# Reading the interface between a minibinder and a Thermanaerothrix phosphoesterase

The binder covers a patch of the Thermanaerothrix phosphoesterase made of a helix, several strands and the loops around them. This surface presents hydrophobic side chains, charged and polar groups, and stretches of exposed backbone to a minibinder of 90 residues. Every structure and binding outcome here is computed, not measured.

Target sequence: MPLSVVVLADTHVPDRFERLHPMLLSALESHTPDLILHAGDICVPDVLNRLATLAPVVAVRGNRDWAFRGSLPWKRDFILGGVRIALLHGHGSWPAYLLDKWQYLLNGYQLERYRQRVLDLAPEAQVVIFGHTHRPAVEWHQGRLFLNPGSASSGVQPDQSPSFGVLQIDGPAQVRATIHHLPTVPRKGRQWATLSVP

Starting binder sequence: GLPPEMIRLAERFARVLRYMRISGDDDPNIPFRENFLFLAFHDARGRYHTYWARLRGDQLLLMSERGERWRFRATYDGDRVTLRLLEHRQ

Co-folded model of the target and the binder:
Amino acid sequence: MPLSVVVLADTHVPDRFERLHPMLLSALESHTPDLILHAGDICVPDVLNRLATLAPVVAVRGNRDWAFRGSLPWKRDFILGGVRIALLHGHGSWPAYLLDKWQYLLNGYQLERYRQRVLDLAPEAQVVIFGHTHRPAVEWHQGRLFLNPGSASSGVQPDQSPSFGVLQIDGPAQVRATIHHLPTVPRKGRQWATLSVP
Amino acid sequence: GLPPEMIRLAERFARVLRYMRISGDDDPNIPFRENFLFLAFHDARGRYHTYWARLRGDQLLLMSERGERWRFRATYDGDRVTLRLLEHRQ
Repeated sequence: MPLSVVVLADTHVPDRFERLHPMLLSALESHTPDLILHAGDICVPDVLNRLATLAPVVAVRGNRDWAFRGSLPWKRDFILGGVRIALLHGHGSWPAYLLDKWQYLLNGYQLERYRQRVLDLAPEAQVVIFGHTHRPAVEWHQGRLFLNPGSASSGVQPDQSPSFGVLQIDGPAQVRATIHHLPTVPRKGRQWATLSVP
Repeated sequence: GLPPEMIRLAERFARVLRYMRISGDDDPNIPFRENFLFLAFHDARGRYHTYWARLRGDQLLLMSERGERWRFRATYDGDRVTLRLLEHRQ
């Protein structure tokens, strides 16, 4: 310790993009990660194999990962540096579903029920890592860190920058998360376009 | 045998495993894949290899998709990790 953990999700190769973002691997390598976590929507083994040249990889299956049926779980729970971590994609799973309901149900009875469901599904997790929404987020709620790295390839809109997260663990109660962005590269369909010069 | 690139990655992973515990790691009733971590690497010929890894105390167990298994003892000397092969089964 300390430990540097790269967190990414929603690469969508080749589902939405023919290749990984051209600067992704070098950006990840610059953080000298001890471990890489992939929160799903990968979508081919080549992505994991390229990440694995940088550091050991722990991954879960997302809703677009039919190629990983039987080889990757929907969710992983583990302890790292004394920190309990839940890794999952969130495509109809409790974290993404409950976070959406949480934001819209601020008053009363429904909030209590959704909070109870969160406690039932991951009662011990201090850090919940998820993807699916393509929206990077670092949020503290009731002493728990919720981390979404965003999409390492691009958001739904052409002007959304790709992102990944870095989780720093210095001890059981010493966890920090940051979101890092890659340059936006225009695309045509599933192809990365050449950068335009004015 | 395991390629040298895999051994180096496994040693780095064993370093991280000082600080890592997987839920259900010691429970014999948990299915193999749910109790292991995915570990992959790119060999010198450009081929991708995947393994499932599990730590029990100071022993690292690796298994290939074809069922070949290696068991190592992880030894720590400061920041240095050394893997010593204890058993290999085909």

Each variant is made from, and compared with, the best design so far, called the reference. Mutations are always in the binder.

## The first strand and the hydrophobic patch

What happens when M6→I is combined with M20→R? In the binder's helix, M6 has no lasting contact with the target, while M20, on the first strand, rests against target F78 and L80.

Predicted affinity decreases sharply, and the starting design remains the reference. The variant cannot be placed reliably on the target, so its contacts are unknown. A likely cause is the cost of burying charged arginine among hydrophobic side chains, though M6→I may contribute.

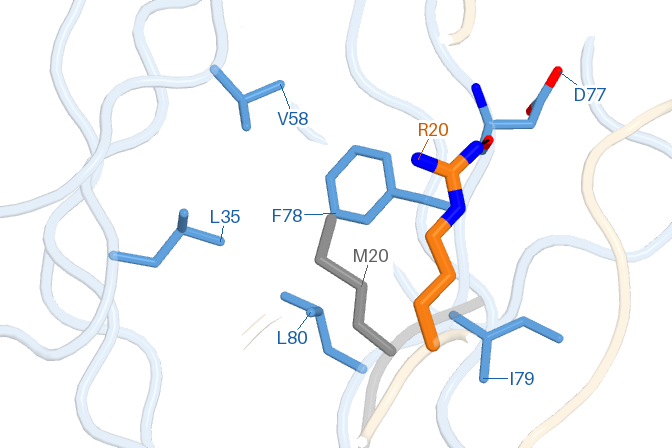
M20→R near target F78, I79 and L80, with the old side chain in gray, the new one in orange and target residues in blue. Only one of the repeated predictions is pictured each time, with dashes for its possible hydrogen bonds; some don't hold up in repeat predictions, and the text doesn't count them.

How does M20→R fare alongside F38→I instead? Binder F38, on the second strand, lies against L48 of the target helix.

This variant is predicted to bind worse than the reference. Again, no trustworthy bound arrangement emerges. Arginine at position 20 is common to both variants, which strengthens the suspicion without isolating it.

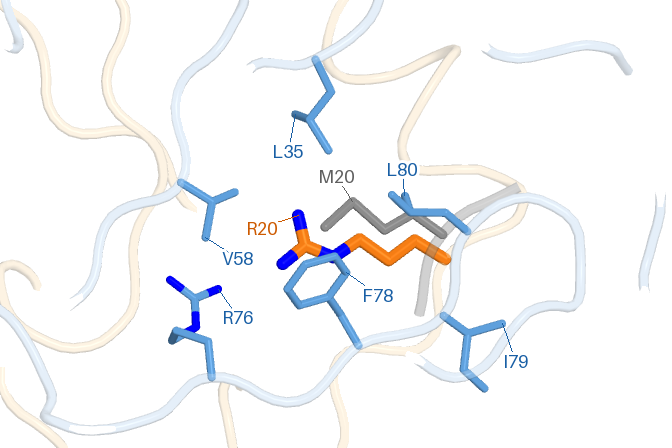
M20→R beside target L35, V58, F78 and L80.

## Helix and strands across the site

What follows from F13→W with A40→G? Binder F13 reaches from the helix to target P56, and A40 on the second strand only grazes target N49 and A52.

Predicted affinity is about the same, and neither mutation is kept. W13 still meets P56, G40 brushes A52 and T53, and binder V16 gains contact with target L35. The larger ring seems to add little.

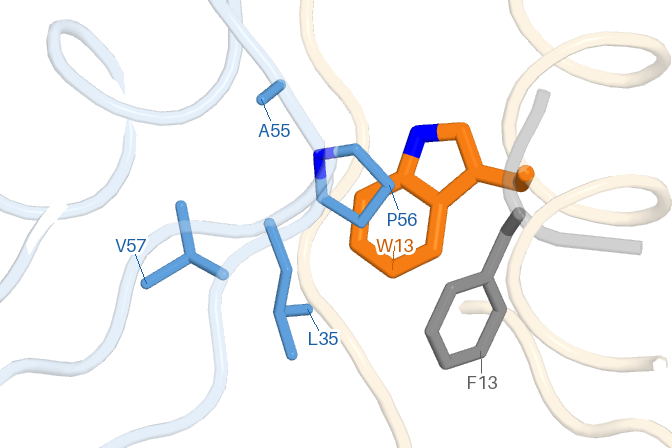
F13→W near target A55, P56 and V57.

And if A40→G is paired with R21→V? Binder R21 forms a hydrogen bond with target I79, backbone to backbone.

The calculation has no clear preference, so the reference stands. V21 keeps the bond, as might be expected of an interaction that uses no side chain. New backbone bonds join binder G40 to target A52 and binder F38 to target V57, without evident benefit.

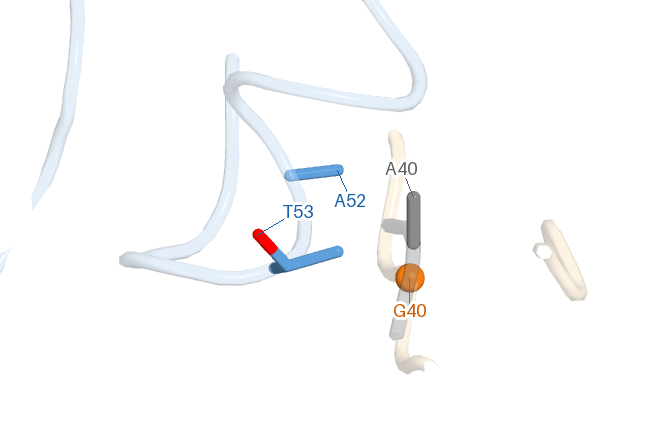
A40→G beside target A52 and T53, with the old binder laid onto the new pose.

What does L37→Y do by itself? Binder L37, on the second strand, sits against target V58.

The variant is predicted to bind about equally well and is set aside. Y37 keeps the V58 contact, the F38 backbone bond to target V57 appears again, and binder Y48 meets target T53. Either an aliphatic or an aromatic side chain apparently serves here.

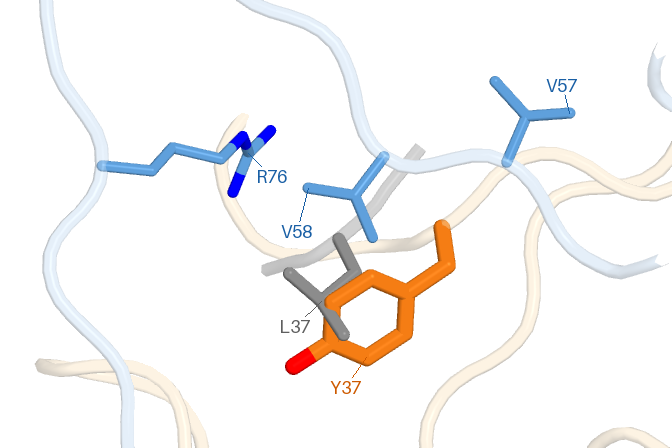
L37→Y with target V57, V58 and R76.

How does the interface respond to M20→L and T50→Q? M20 covers target F78 and L80, whereas T50, on the binder's third strand, is only just within reach of target N49.

Predicted affinity hardly moves, leaving the reference in place. L20 covers the same pair, Q50 remains marginal, and binder R15 gains a hydrogen bond to the backbone of target P2. Set beside the arginine variants, this suggests that position 20 needs hydrophobic character more than methionine itself.

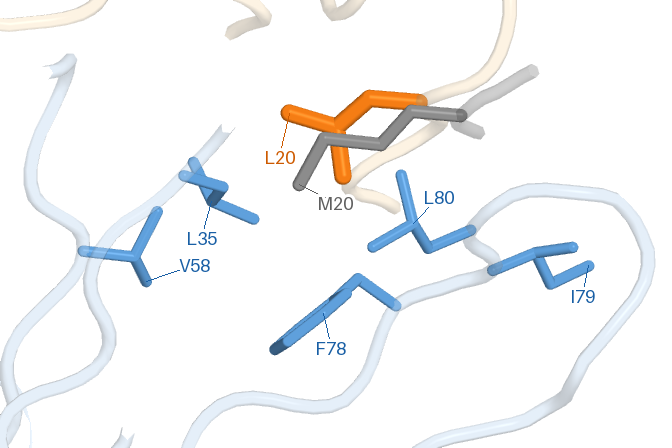
M20→L among target L35, V58, F78 and L80.

## Beside the target strand from R76 to F78

What is the effect of F36→A? This binder loop residue hydrogen bonds to target R76 through its backbone.

Predicted affinity increases, and the variant becomes the reference. A36 touches R76 only lightly in this model, while binder F38 bonds to the backbone of target V57 and binder Y48 meets target T53. Those same gains brought no advantage with L37→Y, so they do not explain the result alone. Removing the bulky ring may let the loop settle more easily.

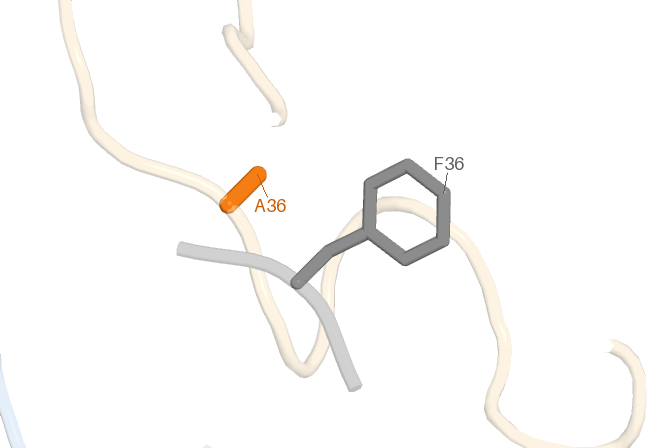
F36→A, with no target residue close enough to be drawn.

Where do F13→L and I22→Y together lead? F13 rests on target P56, and I22, on the binder's first strand, skims target R76, D77 and F78.

The pair is disfavored by the calculation and is dropped. L13 retains P56 and Y22 lies against F78. Elsewhere, binder H42 gains contact with target T53 as binder A40 loses its packing against target A52. Fitting the tyrosine might shift the binder, but either mutation could be responsible.

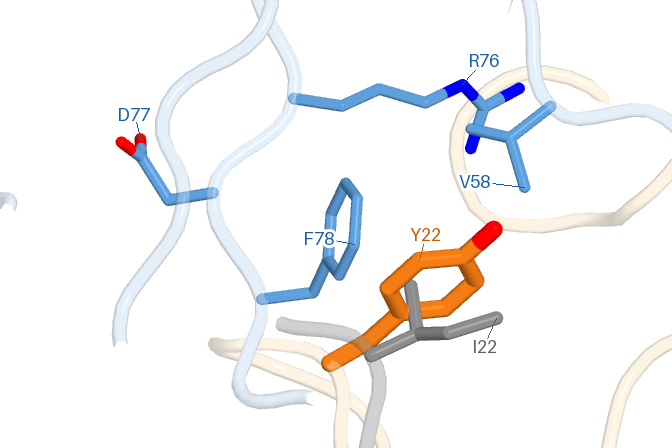
I22→Y near target R76, D77 and F78.

What about I22→M, at that same lightly engaged position, with R15→V? In the binder's helix, R15 forms a salt bridge with target D34.

Predicted binding is essentially unchanged, and the reference stays. M22 settles against target F78, while V15 has no consistent partner. Better packing may offset the lost salt bridge, or neither may matter much.

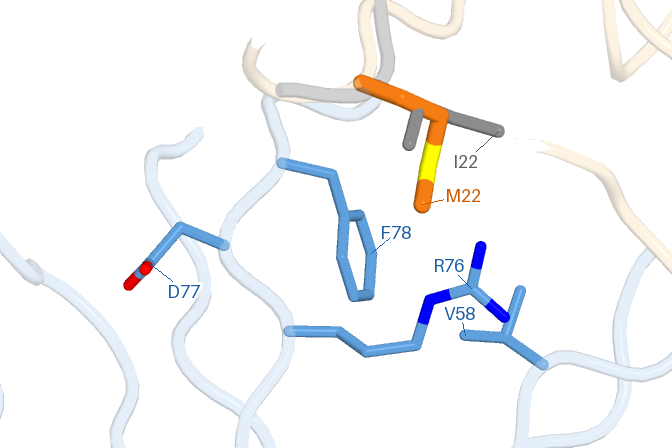
I22→M beside target V58, R76 and F78.

## Along the target helix and nearby loops

How do L9→R and R33→T affect the design? Binder L9, in the helix, makes only glancing contact with target A52 and T53, as binder loop residue R33 does with target S71.

This variant is predicted to bind better, and both mutations pass into the reference. R9 hydrogen bonds to the backbone of T53, T33 has no regular contact, and binder L37 gains target L35. Backbone carbonyls near the end of a helix suit a positively charged donor, making R9 a plausible, though unisolated, source of the gain.

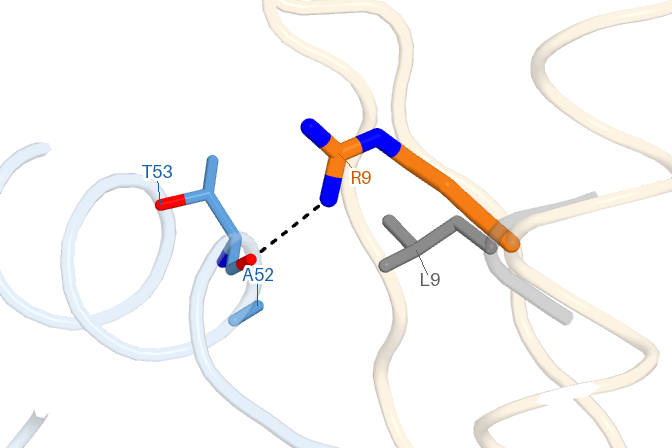
L9→R next to target A52 and T53.

What comes of A36→W with F38→L? In the current reference, the A36 backbone bonds to target R76. F38 nestles among target L48, A52 and V57, and also bonds to the V57 backbone.

Predicted affinity decreases, so neither is carried forward. W36 scarcely reaches R76. L38 keeps L48, A52 and the backbone bond but no longer packs against V57, and binder L37 loses target L35. A penalty for bulk at position 36 would agree with F36→A, although the leucine may share the blame.

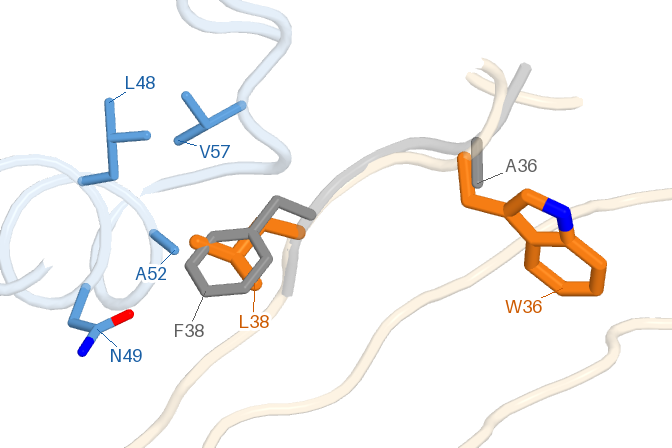
F38→L and A36→W with target L48, N49, A52 and V57.

Suppose F38, with those same contacts, undergoes F38→I while T33→R restores arginine at a position now out of contact: what then?

The combination is favored by the calculation and becomes the reference. I38 keeps target L48 and the V57 backbone bond, R33 brushes target S71, and binder T50 gains a hydrogen bond to target N49. Binder E34 loses its backbone bond to target R76, and binder L37 loses target L35. These mixed changes offer no clear explanation. Isoleucine's preference for strands may help, an effect that M20→R could have masked earlier, but neither mutation is tested alone.

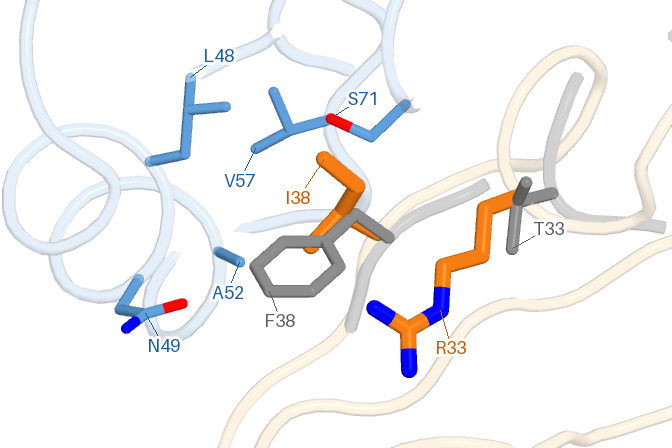
F38→I and T33→R with target L48, A52, V57 and S71.

What does F13→A do on its own? The phenylalanine now lies across target L54, A55 and P56.

Predicted affinity increases, and alanine joins the reference. A13 hardly meets P56, and binder L37 loses target V58. However, binder R9 now lies against target T53, while binder E34 contacts target P73 and regains its backbone bond to target R76. A small residue may allow a better fit elsewhere, consistent with the absence of any gain in the variants carrying tryptophan or leucine here.

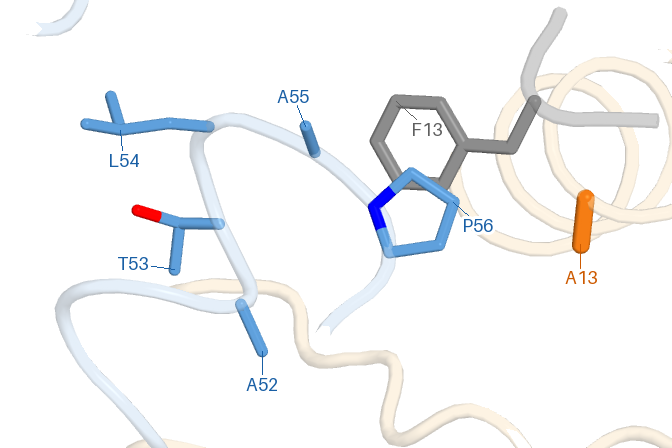
F13→A near target L54, A55 and P56.

## The binder's terminus and loop

Does G1→Q change anything? The binder's first residue makes no persistent contact with the target.

The calculation rates the two designs about equally, and glycine stays. Q1 also finds no partner, which probably explains the indifference.

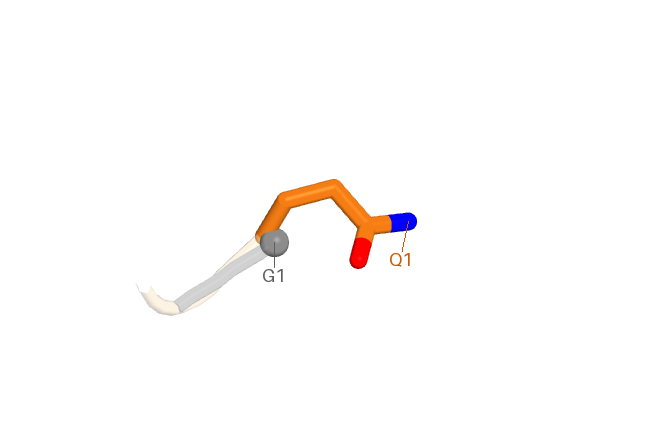
G1→Q, with no target residue near enough to appear.

What happens with E34→A? Binder E34 leans on target S71 and P73, and its backbone bonds to target R76.

Predicted affinity holds roughly level, and the reference is retained. A34 gives up the packing but preserves the bond, suggesting that the glutamate side chain contributes little.

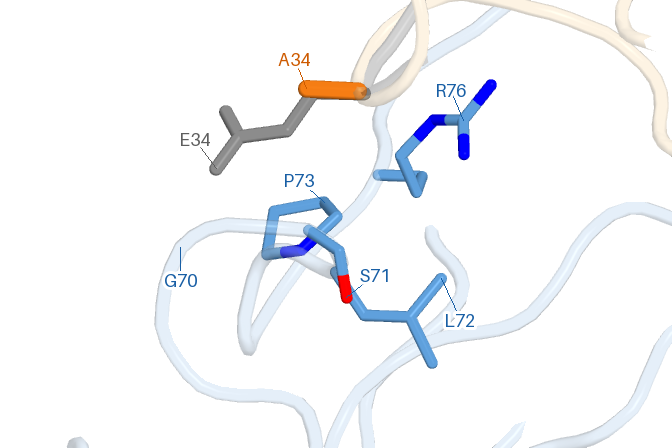
E34→A beside target S71, P73 and R76.

## The interface as a whole

The best design overall carries L9→R, F13→A, F36→A and F38→I, and is predicted to bind far better than the start, with a confidently modelled interface.

Final binder sequence: GLPPEMIRRAERAARVLRYMRISGDDDPNIPFRENALILAFHDARGRYHTYWARLRGDQLLLMSERGERWRFRATYDGDRVTLRLLEHRQ

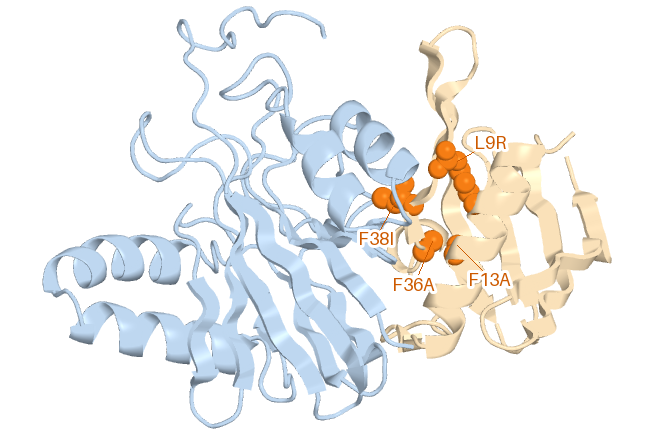
The final complex, with the target in pale blue, the binder in pale orange and side chains that differ from the start as orange spheres.

The predictions favor a binder that pairs with the target's exposed backbone. Binder Y19, R21 and S23 bond to target G81, I79 and D77, while binder I38 and A40 bond to target V57 and A52. The backbone of the binder's loop at positions 33, 34 and 36 engages target R76. Such bonds can survive a change of side chain, as positions 21 and 34 show.

Around this framework, the models favor hydrophobic packing: methionine or leucine at position 20 over target F78 and L80, leucine or tyrosine at 37, and isoleucine at 38 in the best design. Binder Y19 covers target M1 and L3, L39 covers target P56, and Y48 lies along the target helix. Polar contacts complete the site, with binder R9 and R12 donating hydrogen bonds to the target backbone, T50 bonding to target N49, and R15 forming a possibly dispensable salt bridge with target D34.

The clearest preferences, each from a single mutation, are for alanine over phenylalanine at binder positions 13 and 36. The predictions therefore favor keeping large rings away from those positions and, on less direct evidence, keeping arginine out of the hydrophobic contact at position 20.